Changing an antibody Fv against a PIN family toxin

The target is a putative toxin-antitoxin system toxin component of the PIN family, from Flavobacteriaceae.

Target sequence (its residues carry no prefix): MKKEKIILDTNLWISFIISDKLKSLDIILKENNVKFLYSSHLLEEIDNVIRRPKFKKYFSESNWYLLIELFTTYGIQIDVVSNLAICRDSKDNFLLNLAIDGKADFLITGDNDLLVLEKIENTRIVTFSDYINNKPIK

Starting Fv (H: heavy, L: light, each numbered sequentially): VH: QVQLVQSGAEVKKPGASVKVSCKASGYTFTDYAIHWVRQAPGQGLEYMGWIDPEDGDTNYAQKFQGRVTMTRDTSISTVYMEVRRLRSDDTAVYYCATERLFFGVWGQGTLVTVSS VL: DIVMTQSPSSLSASVGDRVTITCRASQNIAFYLHWYQHEPGKAPKLLIYAATNLQGGVTSRFSGSGSGTDFTLTISTLQPEDFATYYCLQNVSYRLTFGGGTKVDIK

Backbone model:
Amino acid sequence: MKKEKIILDTNLWISFIISDKLKSLDIILKENNVKFLYSSHLLEEIDNVIRRPKFKKYFSESNWYLLIELFTTYGIQIDVVSNLAICRDSKDNFLLNLAIDGKADFLITGDNDLLVLEKIENTRIVTFSDYINNKPIK
Amino acid sequence: QVQLVQSGAEVKKPGASVKVSCKASGYTFTDYAIHWVRQAPGQGLEYMGWIDPEDGDTNYAQKFQGRVTMTRDTSISTVYMEVRRLRSDDTAVYYCATERLFFGVWGQGTLVTVSS
Amino acid sequence: DIVMTQSPSSLSASVGDRVTITCRASQNIAFYLHWYQHEPGKAPKLLIYAATNLQGGVTSRFSGSGSGTDFTLTISTLQPEDFATYYCLQNVSYRLTFGGGTKVDIK
């Protein structure tokens, strides 16, 4: 079976971590036969936030091991070579290039600068709510 | 851009104390822990502990508990690491490192020599 | 504590050789494994972060592979400036743990 490939933006990753919803993410990924794509740039952005002392004090050891297991089970690292300047905010272009090089089915984000594009190549750009409510079928 | 600059080499006698400074620049000082690591001659890297620059909270490796104190001064983006009751086997190069970006930035090291 | 077992502890090699260094973690650390080059009197230099990612400004002769518990640093064509000690480091938790180091000496 072909696995659906999604991208979760940095803020969405942080939201799942802070809200203790990594187990809910695991269920969603398993039930929908999903893999998530990431790049070194996305890892750097996530790591920059979760290593802050405030997060460290509230981020449990069990959440660390769950994050490790999510990346091991569902994660695919993409070596991004595309360097297109598509979005007005240049800091968001790395997600679009990841979508192109990884051939993602969905880019899931709350960023309006990305959402106004609606899609790039075969990648649909949607909110998390829209993704969940419309169930990935392609 | 991100830089950690440490204080200069020190020579101490057994029983004395040493206080090494580490000044951070190029990022928000209070956002990331500063870790301390040392290397004795001919040995590997040895972890000492960390300090949270925002509230001064610390965690020391058990070998150093009771002899090491880490403090900070947020007004000058500087942490301090003090080792008390020095012994000859405390002779080492002491490094600070920021947790930011996979410990990509380390201080240049401070040689502390403990000799009679 | 996560124990990092690094091997070999030392090796002798000639300029032009392919060098392989390994680290094994006592438990799954996914990609939270980093490789450093260290020369006495200098700060440790990050080569590879998150198991496989080449740090900016580092020569492409260095590469990292592996995930989970078994990790490898490879130097494809050893150069005179590559004679140093290499360390792996894990940072899954608060407490860093290092491999014992691999000293690469000129043959």

Every structure and outcome here comes from prediction, and none has been measured.

Q: What happens on changing H:Tyr32 to Phe and H:Glu99 to Asp?

A: The mutant comes out ahead in the prediction and becomes the parent sequence. H:Phe32, in CDR-H1, stays against Asn48 and Arg52 but loses packing on Arg51 and a hydrogen bond to the Asn48 backbone. In CDR-H3, the shorter H:Asp99 gives up a salt bridge with Lys56 and only grazes Asp47 and Arg51. These losses do not explain the gain, and neither change can be credited alone.

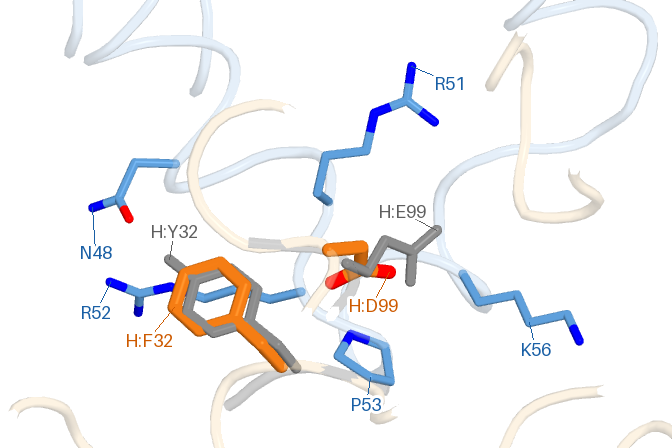
H:Tyr32 to Phe and H:Glu99 to Asp near Asn48, Arg51, Arg52 and Lys56, with old side chains gray, new ones orange and target residues blue. Here and below, any dashes link polar atoms that lie close in one sampled model; only those that persist from model to model count as bonds in the text.

Q: How does L:Phe31 to Trp fare in CDR-L1?

A: It is predicted to be harmful and is dropped. Either ring lies against Leu43 and Phe71, so the extra bulk finds no new partner. Elsewhere, L:Asn91 gains packing on Arg51 while H:Asp31 loses it on Arg52, leaving the cause unclear.

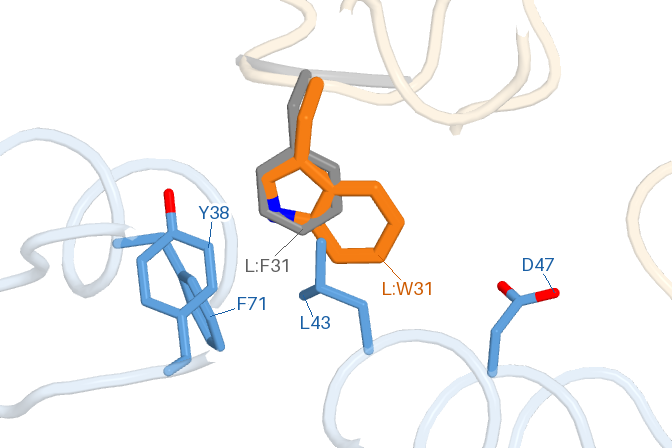
L:Phe31 to Trp beside Leu43 and Phe71.

Q: What about H:Leu101 to Asn with L:Tyr49 to Lys?

A: The pair is predicted to be harmless but no help, so the parent sequence stays. H:Asn101 still rests on Glu44 and adds hydrogen bonding to Asn48. Framework residue L:49 trades its packing on Ser40 and Glu44, and its hydrogen bond to Glu44, for a salt bridge with that glutamate. The polar gains may offset the lost ring.

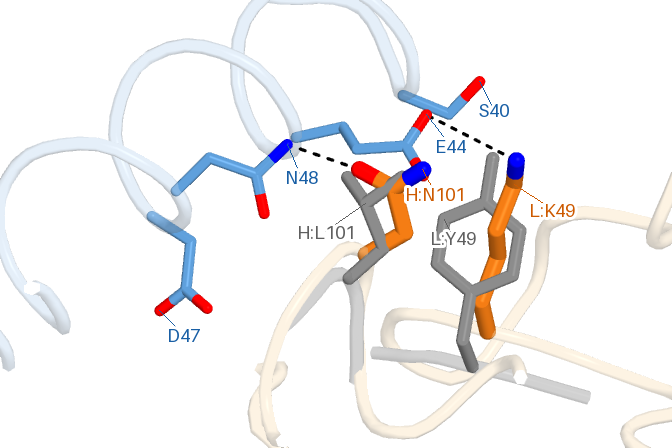
H:Leu101 to Asn and L:Tyr49 to Lys near Ser40, Glu44 and Asn48.

Q: What follows from L:Tyr49 to Asp and L:Tyr94 to Leu?

A: This mutant falls far behind in the prediction and is discarded. It cannot be placed reliably on the target. In the parent sequence, L:Tyr49 hydrogen-bonds to Glu44, while L:Tyr94 bonds to the Ile50 backbone and leans on Lys56. Aspartate may repel Glu44, and leucine has no hydroxyl to offer, so either could be responsible.

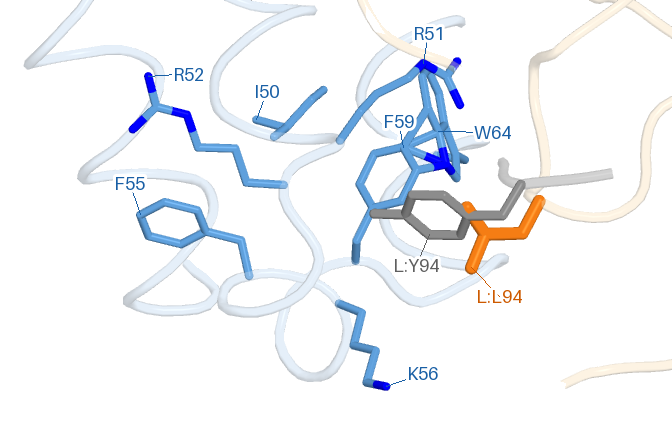
L:Tyr94 to Leu near Ile50, Arg51 and Lys56.

Q: What does L:Ser93 to Lys do in CDR-L3?

A: It is predicted to be helpful and is carried forward. The backbone hydrogen bond to Arg51 and the contact with Trp64 remain, and the long, positive side chain reaches Glu61 for a salt bridge, a likely source of the gain. H:Asp57 also pairs with Lys56 and L:Asn28 bonds to Thr72, although H:Asp31 eases away from Arg52.

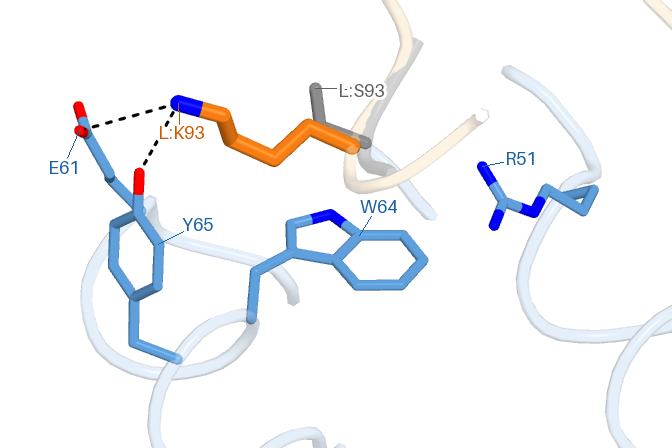
L:Ser93 to Lys with Arg51, Glu61 and Trp64.

Q: And L:Tyr32 to Phe, in CDR-L1?

A: The change comes out ahead in the prediction and joins the parent sequence. The ring still meets Arg51, Trp64 and Ile68, and H:Phe32 picks up contact with Arg51. This largely nonpolar patch may prefer a ring with no hydroxyl to bury.

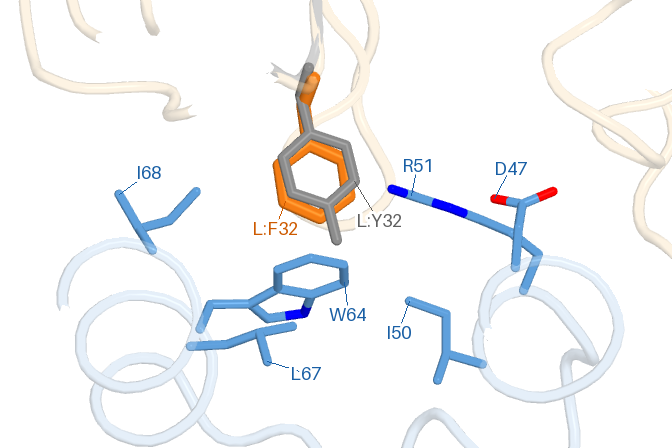
L:Tyr32 to Phe among Arg51, Trp64 and Ile68.

Q: How do L:Ile29 to Asp and L:Asn91 to His fare together?

A: They are predicted to be very harmful and are not kept. Position L:29 only brushes Ile68 either way, and L:His91 adds a side-chain hydrogen bond to Arg51. Some nearby packing grows, but L:Asn28 loses a bond to Glu69, L:Ala30 leaves Ile68 and L:Tyr49 leaves Ser40. A charge replacing isoleucine may unsettle CDR-L1, though the changes are not separated.

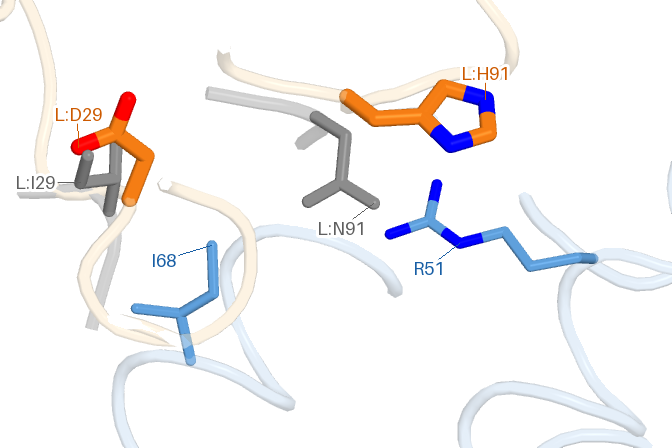
L:Ile29 to Asp and L:Asn91 to His with Arg51 and Ile68.

Q: What comes of H:Ala33 to His plus L:Val92 to Ala?

A: The prediction puts this mutant far behind, and the parent sequence stands. No dependable complex emerges. H:Ala33 sits at the edge of Pro53, where histidine may be too bulky, while trimming L:Val92 could remove its nonpolar contact with Ile68.

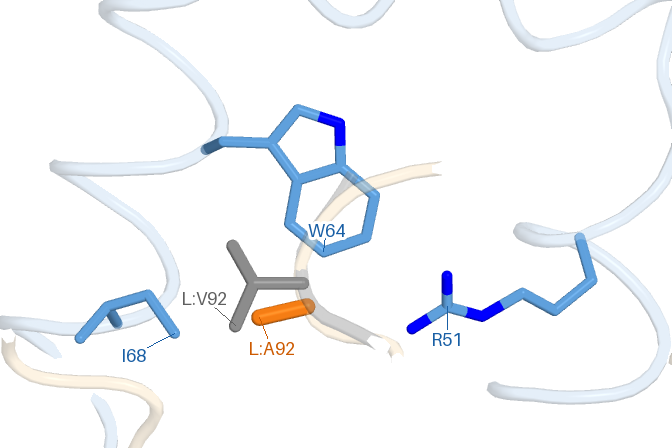
L:Val92 to Ala, laid onto the parent sequence's pose, near Trp64 and Ile68.

Q: What is the effect of H:Phe102 to Tyr in CDR-H3?

A: It is predicted to be very harmful and is set aside. Phenylalanine lies along Glu44 and Asp47. Tyrosine keeps Asp47 and hydrogen-bonds to the Leu43 backbone, but it and H:Leu101 lose their packing on Glu44. H:Phe32 also parts from Arg51, and L:Asn28 from Glu69. Accommodating the hydroxyl may shift the interface at a cost greater than the new bond repays.

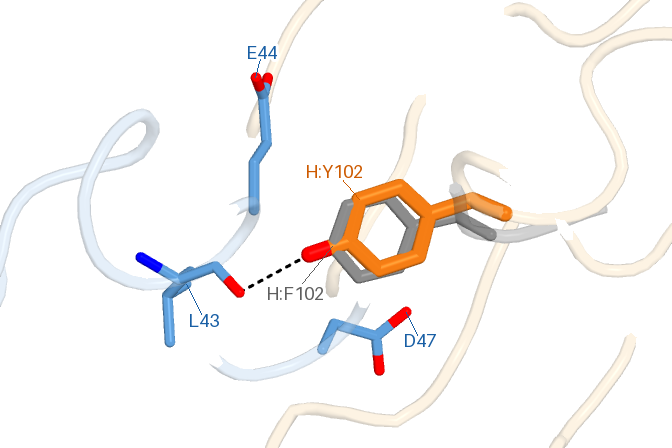
H:Phe102 to Tyr beside Leu43, Glu44 and Asp47.

Q: What happens with L:Tyr49 to Ile and L:Asn53 to Asp?

A: The pair lands far behind in the prediction and is dropped, with its position on the target uncertain. In the parent sequence these residues cover Ser40 and hydrogen-bond to Glu44 and Gln77, respectively. Isoleucine cannot replace the tyrosine's bond, and aspartate may bring negative charge too near Glu44.

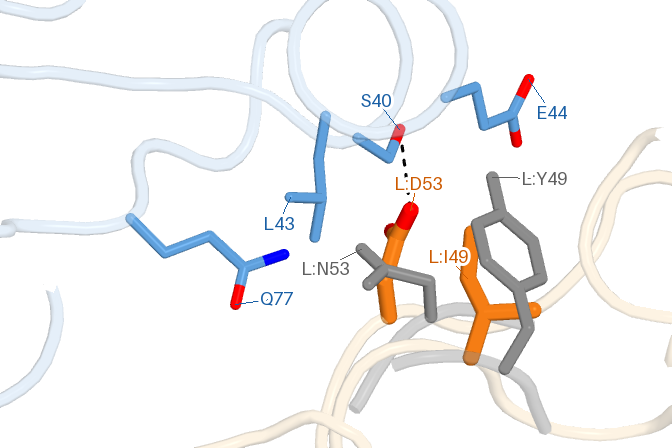
L:Tyr49 to Ile and L:Asn53 to Asp near Ser40, Glu44 and Gln77.

Q: What about L:Asn53 to Thr alone, in CDR-L2?

A: It is predicted to be very harmful, so asparagine stays. Threonine preserves the Ser40 contact and the Gln77 hydrogen bond, so the local contacts do not explain the result. Farther away, H:Phe32 loses packing on Arg51 and H:Leu101 on Glu44.

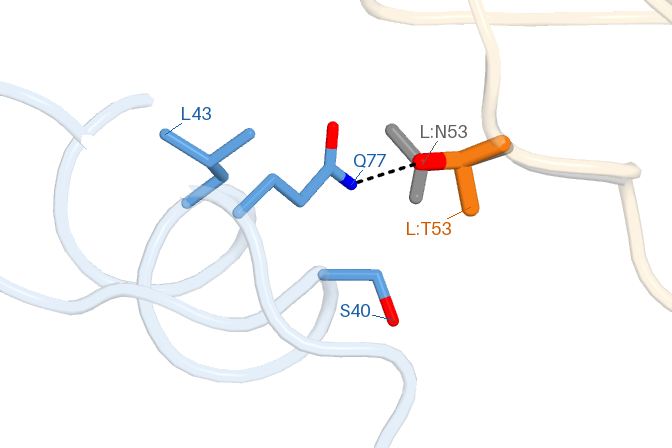
L:Asn53 to Thr with Ser40, Leu43 and Gln77.

Q: How does H:Asp52 to Ile fare alongside L:Phe31 to Trp?

A: This mutant comes out ahead in the prediction and becomes the parent sequence. In CDR-H2, H:Ile52 replaces a charge against Pro53 with a hydrocarbon surface suited to the proline ring. L:Trp31 keeps Leu43 and Phe71. L:Asn28 now packs against Thr72 and L:Phe32 against Ile50, while L:Tyr94 loses its bond to the Ile50 backbone. Since tryptophan alone is unfavorable earlier, isoleucine is the likelier contributor, although the parent sequence has changed in between.

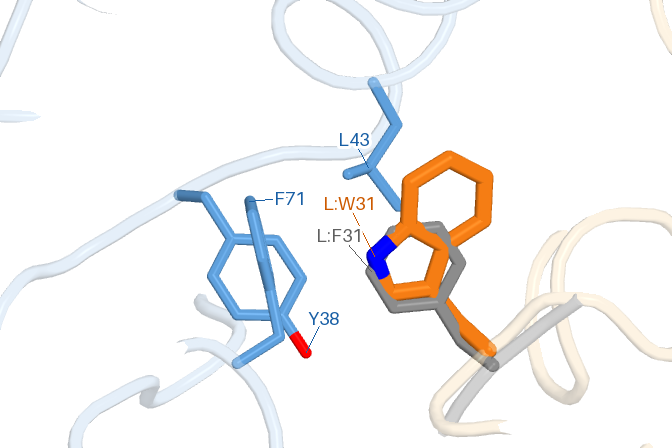
L:Phe31 to Trp near Tyr38, Leu43 and Phe71.

Q: What results from H:Asp31 to Leu and L:Lys93 to Ile?

A: Together they are predicted to be very harmful and are discarded. The mutant has no trustworthy placement. H:Asp31 only skims Arg51, Arg52 and Pro53, whereas L:Lys93 forms a salt bridge with Glu61 that isoleucine cannot make. That loss is a plausible cause, but it is not isolated.

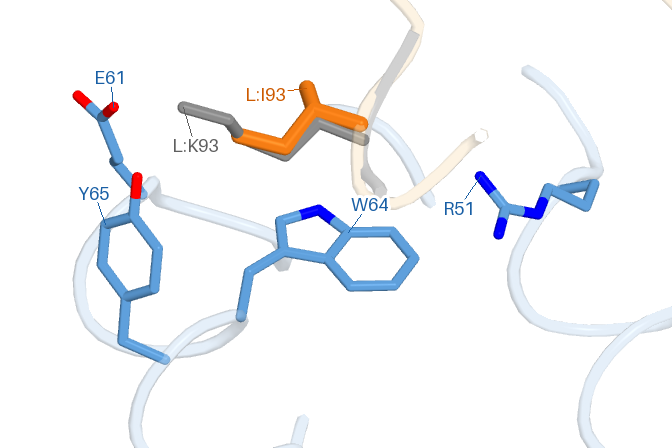
L:Lys93 to Ile with Arg51, Glu61 and Trp64.

Q: What does H:Asp99 to Arg do?

A: It comes out far behind in the prediction, and aspartate is retained. Aspartate makes only glancing contact with Asp47 and Arg51, yet arginine leaves no reliable complex. A long, positive side chain may crowd and repel Arg51 where glutamate and aspartate are accommodated.

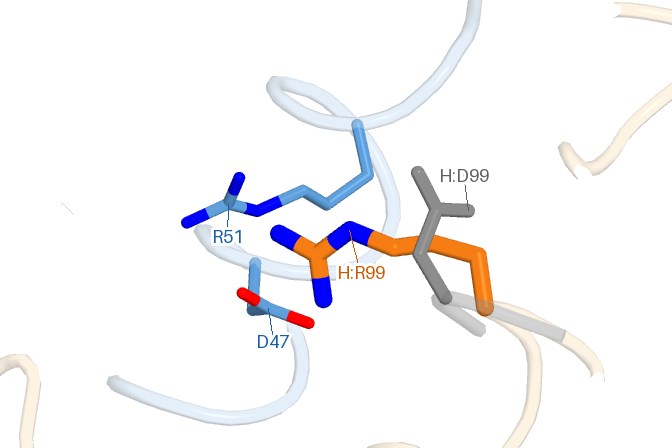
H:Asp99 to Arg, laid onto the parent sequence's pose, beside Asp47 and Arg51.

Q: And L:Asn28 to Gln with L:Phe32 to Tyr?

A: The combination is predicted to be very harmful and is left out. L:Gln28 loses the Thr72 hydrogen bond and most contact with Ile68 and Thr72. L:Tyr32 holds Trp64 and Ile68 but loses Ile50. This agrees with the earlier preference for phenylalanine, though the longer amide may contribute too.

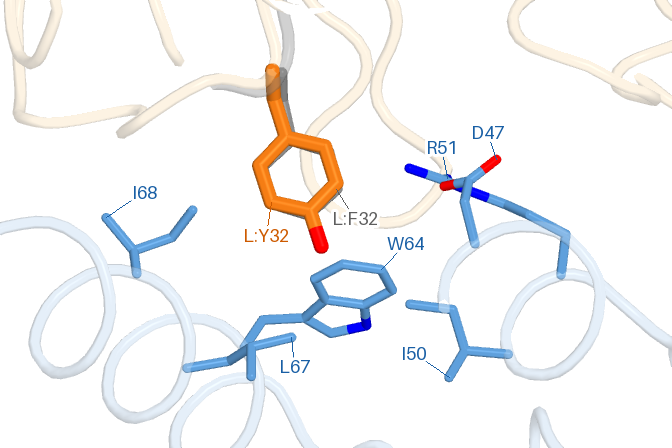
L:Phe32 to Tyr among Ile50, Trp64 and Ile68.

Q: How does L:Ala30 to Met fare in CDR-L1?

A: It ends up far behind in the prediction, so alanine remains. Methionine keeps Ile68 and reaches Phe71, but L:Asn28 loses packing on Thr72 and H:Leu101 on Glu44. The added bulk may push the Fv out of position.

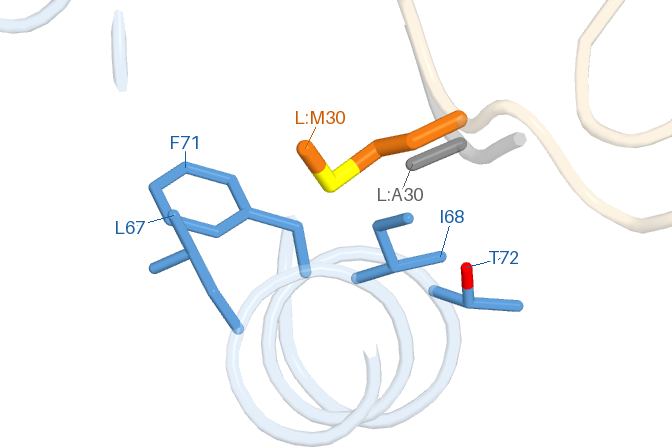
L:Ala30 to Met near Ile68, Phe71 and Thr72.

Q: What is the effect of H:Leu101 to Lys?

A: It comes out about level in the prediction and is not adopted. Leucine rests on Glu44, whereas lysine just grazes Asp47 and forms no salt bridge. The leucine contact therefore seems dispensable.

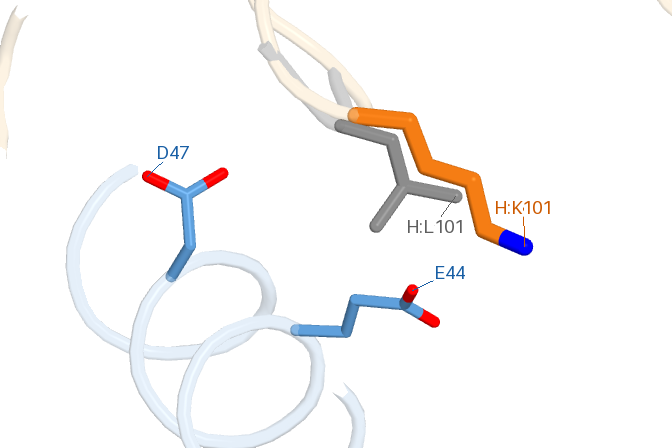
H:Leu101 to Lys beside Glu44 and Asp47.

The best design comes out far ahead of the start in the prediction, with a confidently modelled interface. It carries H:Tyr32 to Phe, H:Asp52 to Ile, H:Glu99 to Asp, L:Phe31 to Trp, L:Tyr32 to Phe and L:Ser93 to Lys.

Final sequence: VH: QVQLVQSGAEVKKPGASVKVSCKASGYTFTDFAIHWVRQAPGQGLEYMGWIIPEDGDTNYAQKFQGRVTMTRDTSISTVYMEVRRLRSDDTAVYYCATDRLFFGVWGQGTLVTVSS VL: DIVMTQSPSSLSASVGDRVTITCRASQNIAWFLHWYQHEPGKAPKLLIYAATNLQGGVTSRFSGSGSGTDFTLTISTLQPEDFATYYCLQNVKYRLTFGGGTKVDIK

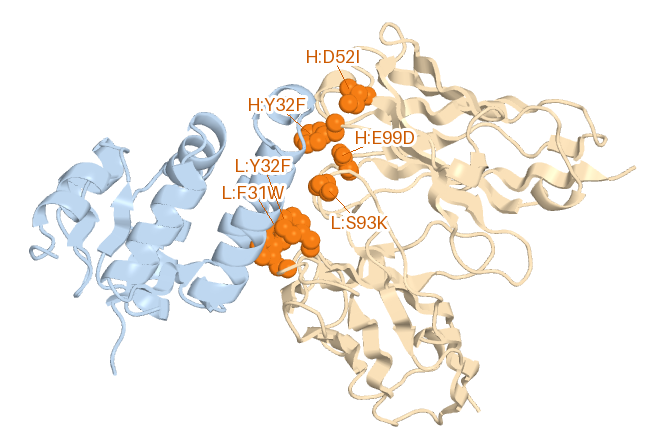
The final complex, with the target pale blue, the binder pale orange and side chains that differ from the start as orange spheres.

The predictions favor nonpolar cover for the target's Leu43, Ile50, Trp64, Ile68 and Phe71, supplied by phenylalanine at L:32, an aromatic ring at L:31, a small L:Ala30 and L:Val92. Around that patch they favor a positive L:93 facing Glu61, and retain hydrogen bonds from L:Asn28 to Thr72, L:Tyr49 to Glu44, L:Asn53 to Gln77 and the CDR-L3 backbone to Arg51. On the heavy chain they favor phenylalanine at H:102, an acid at H:99 and, less certainly, phenylalanine at H:32 and a nonpolar H:52 against Pro53, while H:101 is tolerant. They disfavor hydroxyls on the L:32 and H:102 rings, bulk at L:30, threonine at L:53 and arginine at H:99. Acids at L:29, L:49 and L:53 also look worth avoiding, though that evidence comes only from paired changes.